# Problems in Binder Design: A Nanobody Against a PqqD Family Protein

An aspartate is the odd residue in this site: it lies on a target strand rich in valine, and two aspartates of the binder sit close to it, like charge near like charge. The target is a PqqD family protein from an Acidimicrobiia bacterium, and the binder is a nanobody. Structures and rankings here are all computed, and any effect on binding is a prediction, not a measurement.

Target sequence: MTKVGPTAEHLIETEVGGDISLYDPTSERVVVLNATASDIWRLCDGEQTLDEVIDLIAKAYDQRPDEIRPHVTTTIEQFREEGFLVS

Starting nanobody, the first parent sequence: QVQLQESGGGLVMTGGSLRLSCAVSGRTGDIFLVAWFRQAPGKEREFVSGMDWGDGNTYSADSVKDRFTISRDKTKNTVYLQMNSLKPEDTAVYYCAAAADIDYVNINKEEAYDYWGQGTQVTVSS

Here is the predicted structure of the unmutated complex.
């Protein structure tokens, strides 16, 4: 079972008031995550599978896993495409 | 849909101050971030300052962070850009932009913003 994360070591994270911002010094860009993306990001710790992340997010948002699966999956794929995750 | 309307532009002397307003209307519940961009003649549009709509955190380009302040009235859908110590190089059309229905934003990239105002001219004379 492939684990999601951990997050890439080069990113500098800042969290004020709930939303996470990521500074990527390799590209000198600032990326701001909304509340949902921030919650998903916090679960990308290298200890949880995609299915476990989906279940946790579904529980936190009081929704069925099937309803939120496409959103969570797409977000994690986007994190990977951006180079934000090790795996 | 989200509509944005800038106001407050004008002519000001070097060292002066000006406050821009951006009225935000329409389906504002989906807004993630509101930002100001500017475009000087012959240049690409560049990020100036932005605000996370939910938590109120602000971000500013290094060139303006000591002089420009973004804010909003918490009871209104209006965003302000307070511009102090203006220089001739601040002369530009200033645009208000909003990112909505999106999970993350590279705040420096105009492509991340789906909604744009028509712009307001700021001219700083020496």
């Amino acid at each position: 079972m492939t684990k999601v994360g951990p997050t890439a070591e080069h990113l500098i994270e800042t969290e004020v008031g709930g939303d996470i911002s990521l500074y990527d010094p390799t590209s000198e860009r600032v990326v701001v995550l909304n509340a949902t993306a921030s919650d998903i990001w916090r679960l990308c710790d290298g200890e949880q599978t995609l299915d476990e992340v989906i279940d946790l997010i579904a529980k936190a948002y009081d929704q069925r896993p099937d309803e939120i699966r496409p959103h969570v999956t797409t977000t994690i794929e986007q994190f990977r495409e951006e180079g934000f995750l090790v795996s | 849909q989200v509509q944005l309307q800038e106001s407050g532009g004008g002519l000001v002397m070097t060292g002066g101050s000006l406050r821009l307003s951006c009225a935000v209307s329409g389906r504002t519940g989906d807004i993630f971030l509101v930002a100001w961009f500017r475009q000087a003649p012959g240049k690409e549009r560049e990020f100036v300052s932005g605000m996370d709509w939910g938590d109120g955190n602000t971000y500013s380009a290094d060139s303006v962070k000591d002089r420009f302040t973004i804010s909003r009235d918490k009871t209104k859908n209006t965003v302000y850009l307070q511009m102090n110590s203006l220089k001739p190089e601040d002369t530009a059309v200033y645009y208000c932009a909003a990112a909505a229905d999106i999970d993350y934003v590279n705040i420096n990239k105009e492509e991340a913003y789906d909604y744009w105002g028509q712009g307001t001219q700021v001219t700083v004379s020496s």

Numbering runs sequentially along each chain. The target aspartate is Asp19; its binder neighbors are Asp52 and Asp55 in CDR2. In CDR3, Asp103, Val105 and Ile107 pair backbone to backbone with target Asn34, Val32 and Val30, while Tyr104 reaches toward a helix. Phe32 and Leu33 of CDR1 cover Val32.

## Round 1

Problem. Asp101 lies in CDR3 and has no steady contact with the target. The change is Asp101Asn, which removes a negative charge and keeps a similar size. Does the ranking move?

Solution. It ranks about the same, so the parent sequence stays. Asn101 has no steady target contact either, which plausibly explains the small effect.

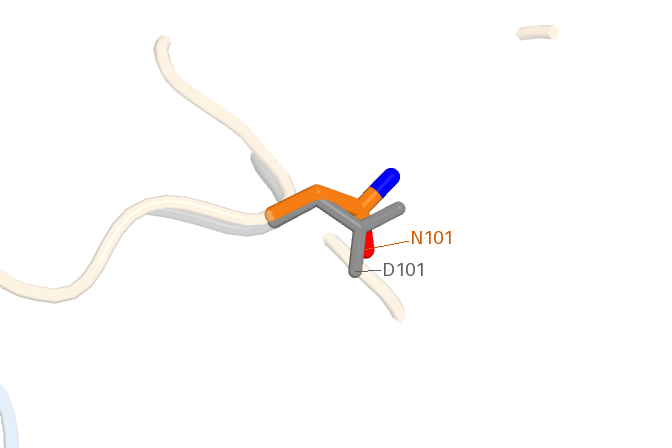
Close-up of Asp101Asn, old side chain gray and new one orange, with no target residue near enough to be drawn. Throughout, dashed lines are the polar contacts of just the one model drawn; only those that persist from model to model count as bonds in the text.

## Round 2

Problem. Tyr104, in the middle of CDR3, packs against target Val31, Leu33, Gln78 and Glu82, and hydrogen-bonds to Glu82. What follows from Tyr104Glu?

Solution. A large predicted loss; the parent sequence is kept. The model offers no reliable placement for this variant, so new contacts can't be read. A likely reason is charge: the change brings an acid to a largely apolar patch that already has Glu82 beside it.

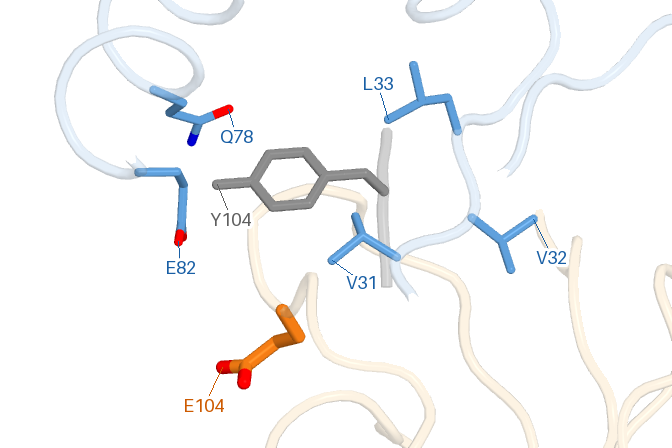
Tyr104Glu laid onto the earlier design's pose, with target Val31, Val32, Leu33, Gln78 and Glu82.

## Round 3

Problem. Binder Asp52 sits near target Asp19, an apparent clash of charges. Asp52Leu takes the charge away. Is that an improvement?

Solution. The variant ranks worse, and Asp52 remains. Its pose is too uncertain to show what Leu52 touches, so the contacts leave the result unexplained.

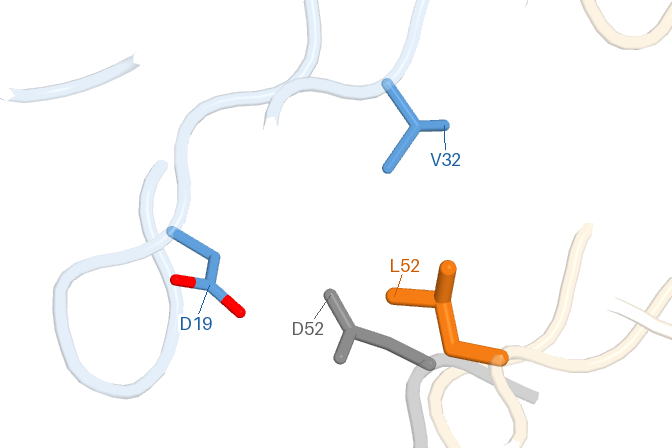
Close-up of Asp52Leu, with target Asp19 and Val32.

## Round 4

Problem. Return to Tyr104, with its packing on Val31, Leu33, Gln78 and Glu82 and its bond to Glu82. Tyr104Leu gives up the ring and the hydroxyl. What is the cost or benefit?

Solution. This one ranks better, and Leu104 enters the parent sequence. Leu104 packs on Val31, Leu33, Gln78 and Phe79, without the Glu82 bond, and binder Tyr59 now also meets Val30. Probably a purely apolar side chain suits this mostly apolar patch.

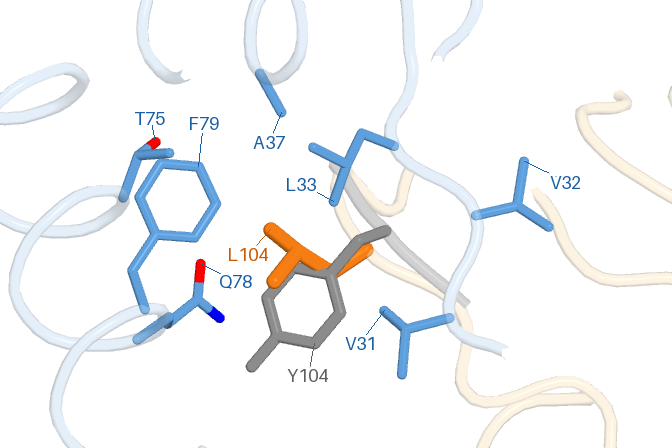
Close-up of Tyr104Leu, with target Val31, Val32, Leu33, Ala37, Thr75, Gln78 and Phe79.

## Round 5

Problem. Three changes come together. Phe32Asn replaces a ring that packs on Val32, Leu33 and Asn34; Leu33Val trims a side chain that packs on Val32; Ile102Leu alters a CDR3 residue whose backbone bonds to Asn34. How does the trio fare?

Solution. Far worse than the parent sequence, which stands. No dependable pose emerges. Swapping aromatic Phe32 for polar Asn may cost apolar packing, but the three effects can't be separated.

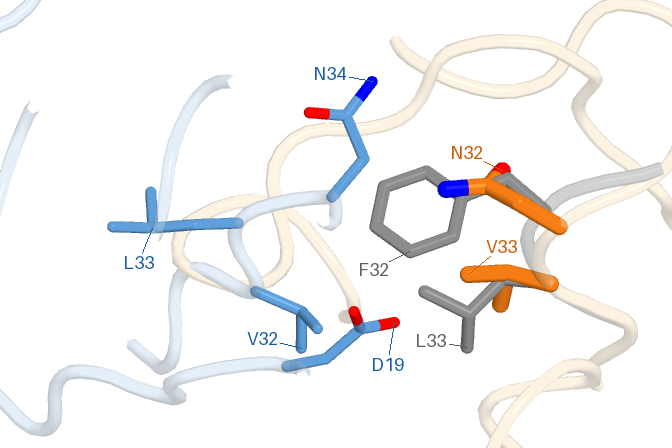
Phe32Asn and Leu33Val laid onto the earlier design's pose, with target Asp19, Val32, Leu33 and Asn34.

## Round 6

Problem. Now Phe32Leu, Asp52Leu and Asn106Thr are combined. Phe32 packs on Val32, Leu33 and Asn34, Asp52 lies near Asp19, and Asn106 in CDR3 packs on Val31. What is the net result?

Solution. The set ranks worse and is dropped. Leu32 keeps only Asn34, Leu52 packs on Val32, and Thr106 touches Arg29 and Val31. Tyr59 gains a hydrogen bond to Ser21, while Leu33 loses Val32. The thinner CDR1 packing may contribute, though no one change can be blamed.

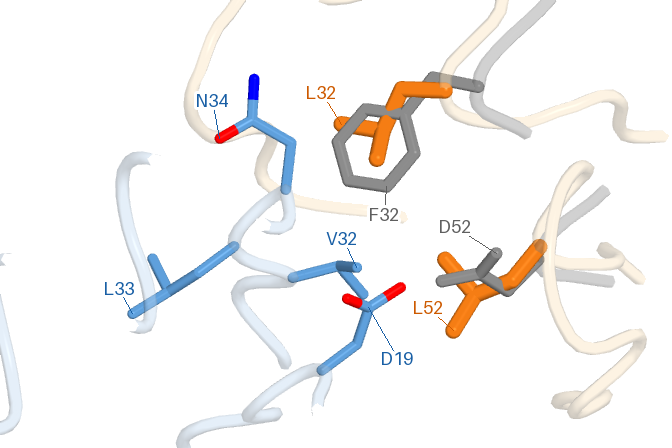
Close-up of Phe32Leu and Asp52Leu, with target Asp19, Val32, Leu33 and Asn34.

## Round 7

Problem. Take Tyr59Leu, Asp103Asn and Leu104His. Tyr59 in CDR2 packs on Ser21, Val30 and Val32; Asp103 pairs with the Asn34 backbone and also bonds to Asn34 and His71; Leu104 fills the patch of Val31, Leu33, Gln78 and Phe79. Can the interface absorb all three?

Solution. The prediction falls sharply, and the parent sequence is unchanged. The variant has no pose worth reading. Polar His in place of Leu104 is a plausible contributor, but the other two changes share the doubt.

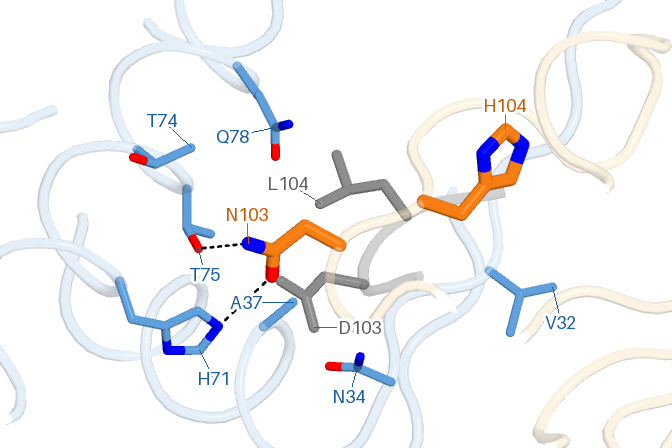
Close-up of Asp103Asn and Leu104His, with target Val32, Asn34, Ala37, His71, Thr74, Thr75 and Gln78.

## Round 8

Problem. Asp52Leu returns alone, now beside Leu104. Asp52 still sits near Asp19. Does the new background alter the answer?

Solution. No: it again ranks worse, and Asp52 stays. This time the pose is readable. Leu52 packs on Val32, Tyr59 bonds to Ser21, Asp101 bonds to Asn34, and Asp103 meets Ala37. Against that, Phe32 loses Leu33, Leu33 loses Val32, and Asn57 loses its bond to the Val16 backbone. Perhaps the new apolar contact costs more among its neighbors than it brings.

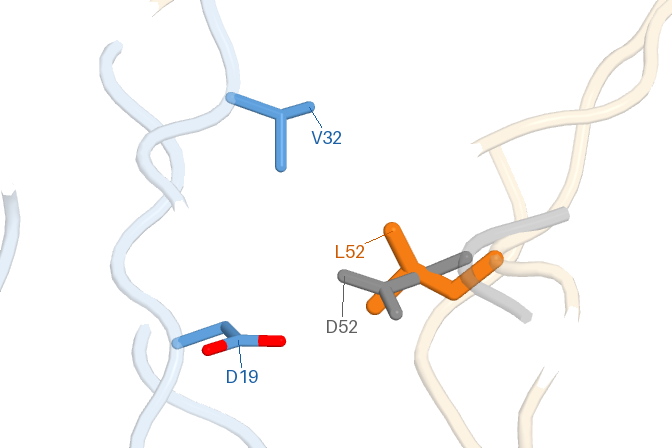
Close-up of Asp52Leu beside Leu104, with target Asp19 and Val32.

## Round 9

Problem. Asn57, in CDR2, packs on Val16 and hydrogen-bonds to its backbone. Asn57Trp exchanges a small polar side chain for a large aromatic one. What does the model make of it?

Solution. It ranks far worse, and Asn57 is retained. With no trustworthy pose, the contacts can't say whether lost bonding, excess bulk or something else is responsible.

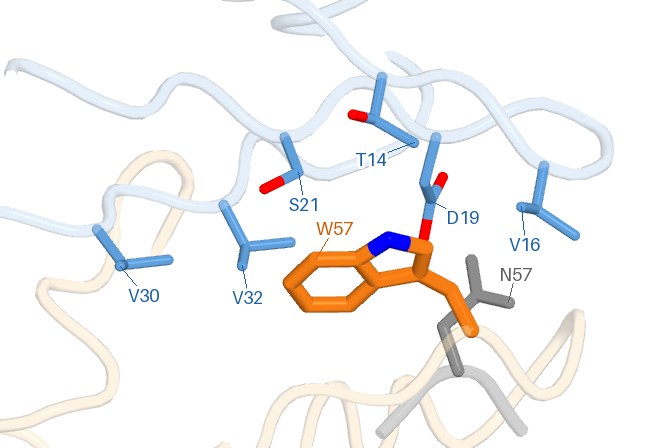
Close-up of Asn57Trp, with target Thr14, Val16, Asp19, Ser21, Val30 and Val32.

## Round 10

Problem. Asn57Trp is tried again, together with Ile102Ala and Asp103Ala. Asn57 holds Val16 as before, Ile102 bonds to Asn34 through its backbone, and Asp103 adds side-chain contacts with Asn34 and His71 to its backbone pairing. Does the company matter?

Solution. The predicted gain is large, and all three changes join the parent sequence. Trp57 packs on Val16, Ser21 and Val32. Ala102 and Ala103 keep their backbone bonds to Asn34, though the His71 contacts go. Asp101 now bonds to Asn34, Leu104 reaches Phe84, and Asn108 bonds to the Glu28 backbone; Tyr59 gives up Ser21 and Val32. Since Trp57 alone does badly, the credit belongs to the combination; the smaller alanines may help the loop accommodate it.

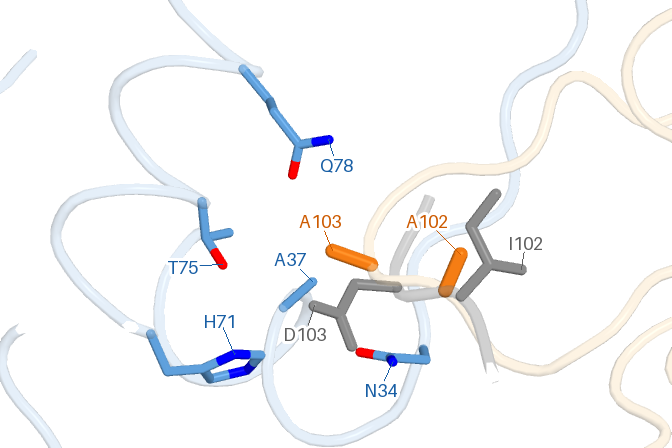
Close-up of Ile102Ala and Asp103Ala, with target Asn34, Ala37, His71, Thr75 and Gln78.

## Round 11

Problem. Phe32 packs on Val32 and Asn34 in the new parent sequence. Phe32Tyr adds just a hydroxyl. Is so small a change harmless, helpful or harmful?

Solution. Harmful, by a wide margin in the ranking; Phe32 stays. Tyr32 keeps both contacts and even bonds to Asp19, and Asn106 packs on Arg29. Yet Leu33 loses Val32 and Trp57 loses Ser21. The added polar group may disturb neighboring packing, though these contacts hardly account for so large a drop.

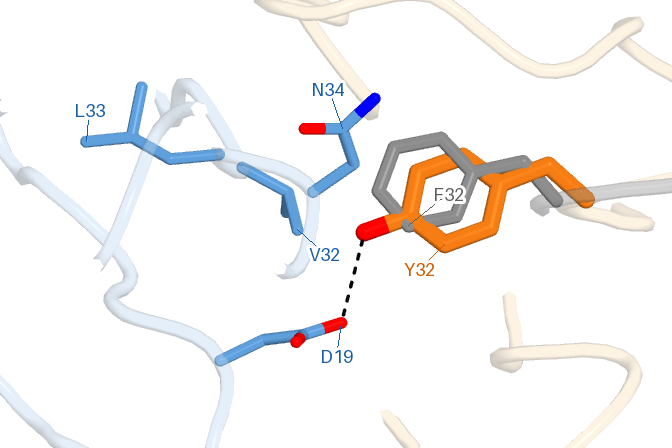
Close-up of Phe32Tyr, with target Asp19, Val32, Leu33 and Asn34.

## Round 12

Problem. Three CDR3 side chains change: Leu104Phe, Ile107Met and Asn108Met. Leu104 packs on Val31, Leu33, Gln78, Phe79 and Phe84; Ile107 pairs with Val30 and packs on Val30 and Val32; Asn108 bonds to the backbones of Glu28 and Val30. Is more bulk better?

Solution. The trio ranks far worse and is set aside. Phe104 keeps every contact and adds Glu82, and Met107 matches Ile107. Met108, however, packs on Arg29 and Val30 without the backbone bonds, Trp57 loses Val32, and Asp101 loses Asn34. Losing the polar Asn108 side chain is a reasonable suspect, not an isolated cause.

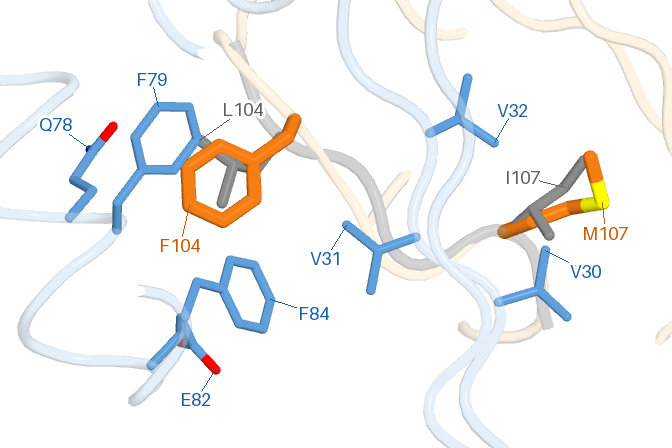
Close-up of Leu104Phe and Ile107Met, with target Val30, Val31, Val32, Gln78, Phe79, Glu82 and Phe84.

## Round 13

Problem. Phe32Gln and Leu33Ser make CDR1 polar, while Asp52Trp puts an aromatic ring near Asp19. Phe32 packs on Val32 and Asn34, and Leu33 on Val32. Can Trp52 compensate?

Solution. Apparently not: the set falls far below the parent sequence, which holds. Trp52 packs on Val16 and Val32 and bonds to Asp19, Asp55 moves from Asp19 to a bond with the Gly17 backbone, and Asn106 packs on Arg29. But Gln32 only grazes Asp19, and Ser33 has no steady contact. Lost apolar cover from CDR1 is the likeliest reason, with the three changes still entangled.

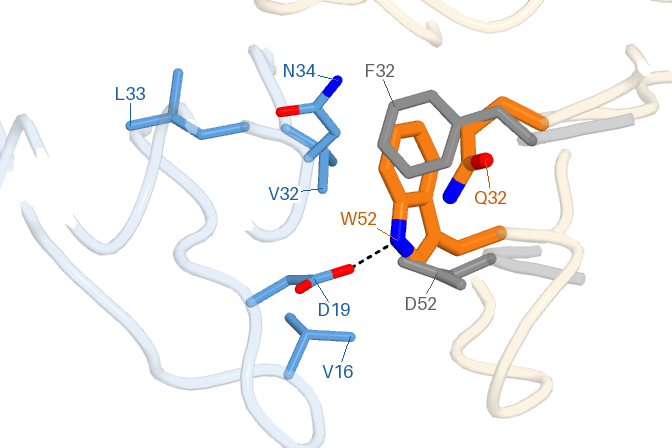
Close-up of Phe32Gln and Asp52Trp, with target Val16, Asp19, Val32, Leu33 and Asn34.

## Round 14

Problem. Leu33Ile, Val105Ile and Ile107Val exchange one aliphatic side chain for another. Leu33 packs on Val32, Val105 pairs with the Val32 backbone, and Ile107 pairs with Val30 and packs on Val30 and Val32. Are such residues interchangeable here?

Solution. Not as a set, which ranks far worse and isn't adopted. Both backbone pairings survive, as does the packing of Val107; only Ile33 loses its steady contact. That seems too little to explain the size of the fall.

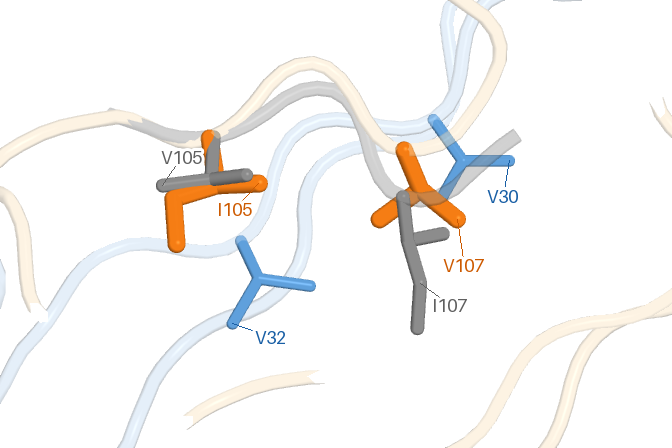
Close-up of Val105Ile and Ile107Val, with target Val30 and Val32.

## Round 15

Problem. Val105Glu, Ile107Val and Asn108Asp alter the stretch of CDR3 that runs along the target strand. Val105 and Ile107 pair with Val32 and Val30, and Asn108 bonds to the backbones of Glu28 and Val30. What do two new acids do?

Solution. The variant drops far down the ranking, without a confident pose, and the parent sequence remains. Added negative charge near Glu28 may be unfavorable, but the changes aren't separated.

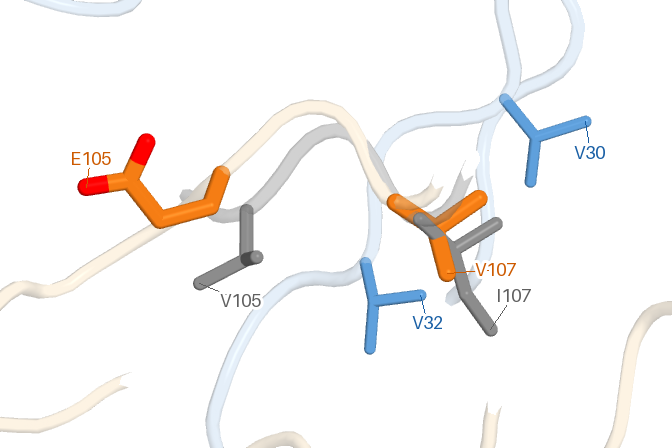
Close-up of Val105Glu and Ile107Val, with target Val30 and Val32.

## Round 16

Problem. Val105Leu tests position 105 alone. Val105 contributes a backbone pairing with Val32. Does a slightly larger side chain matter?

Solution. It ranks worse, so Val105 stays. Leu105 keeps the same pairing, and the listed contacts give no reason for the loss.

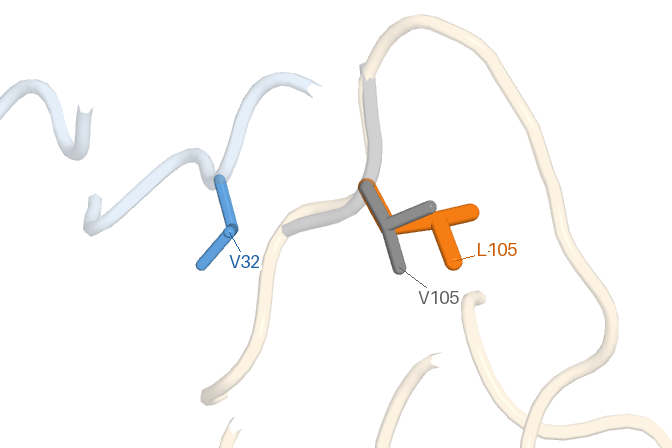
Close-up of Val105Leu, with target Val32.

## Round 17

Problem. Asp101Asn comes back in a different setting: Asp101 now hydrogen-bonds to Asn34. Does losing the charge matter here?

Solution. There is a predicted loss, and Asp101 is kept. Asn101 also bonds to Asn34, so the contacts don't explain the difference.

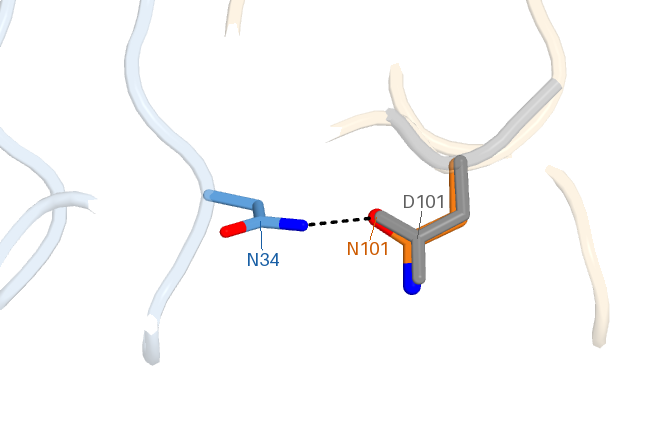
Close-up of Asp101Asn, with target Asn34.

## Round 18

Problem. Asn106 makes only slight contact with Arg29, Val30 and Val31. Asn106Thr is now tried by itself. What can threonine offer?

Solution. It ranks better, and Thr106 joins the parent sequence. Thr106 bonds to Arg29 and packs on Arg29 and Val31, while Asn108 also packs on Arg29. Threonine's mix of hydroxyl and methyl plausibly suits a spot between a charged residue and a valine.

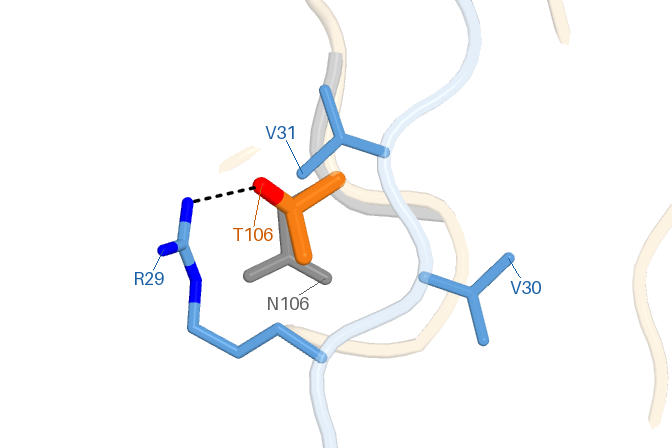
Close-up of Asn106Thr, with target Arg29, Val30 and Val31.

## Round 19

Problem. With Thr106 in place, Asp101Asn is tested once more. Asp101 bonds to Asn34. Is the verdict stable?

Solution. The two rank about the same, and the parent sequence stands. Asn101 keeps the Asn34 bond, and Asp55 packs on Gly17. Similar contacts fit a similar ranking, though they don't explain the earlier loss.

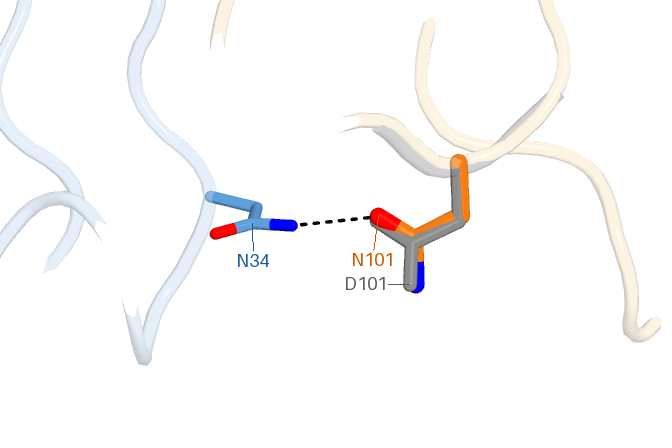
Close-up of Asp101Asn beside Thr106, with target Asn34.

## The Final Design

The best design overall is the parent sequence left after the last round. It carries Asn57Trp, Ile102Ala, Asp103Ala, Tyr104Leu and Asn106Thr, ranks far better than the start, and has a confidently predicted interface.

Final sequence: QVQLQESGGGLVMTGGSLRLSCAVSGRTGDIFLVAWFRQAPGKEREFVSGMDWGDGWTYSADSVKDRFTISRDKTKNTVYLQMNSLKPEDTAVYYCAAAADAALVTINKEEAYDYWGQGTQVTVSS

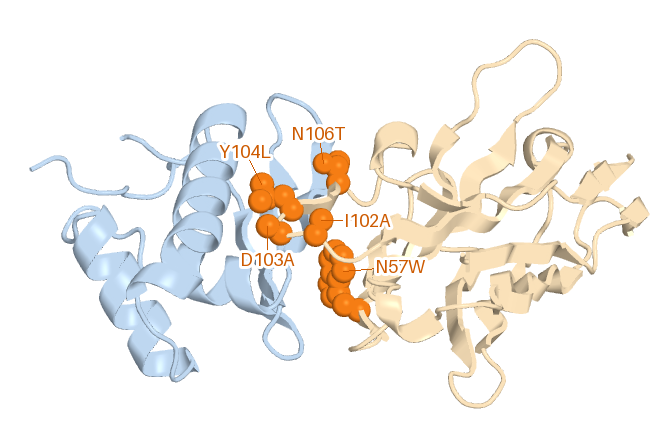
The whole final complex, target pale blue and binder pale orange, with side chains that differ from the start as orange spheres.

## What This Target Wants from a Binder

The predictions favor a CDR3 that runs along the target strand, with the backbones of residues 103, 105 and 107 pairing with Asn34, Val32 and Val30. Pairing alone isn't enough: Val105Leu preserves it and still ranks worse.

At 104, they favor leucine over tyrosine against Val31, Leu33, Gln78 and Phe79; glutamate does badly there, while histidine and phenylalanine fail only in mixed sets. At 106, threonine suits Arg29 and Val31. At 108, asparagine bonds to the strand's backbone, and both sets that replace it rank far worse.

CDR1 is best left apolar, with Phe32 and Leu33 over Val32; even Phe32Tyr is costly. Trp57 covers Val16, Ser21 and Val32, but is favored only alongside Ala102 and Ala103. At 101, aspartate is the safer choice, since asparagine ranks the same or worse.

The main things to avoid are acids at 104 and, less certainly, at 105 and 108. Nor should Asp52 be replaced just because it sits near Asp19: leucine there ranks worse each time it is tried alone, a reminder that an apparent charge clash isn't always worth removing.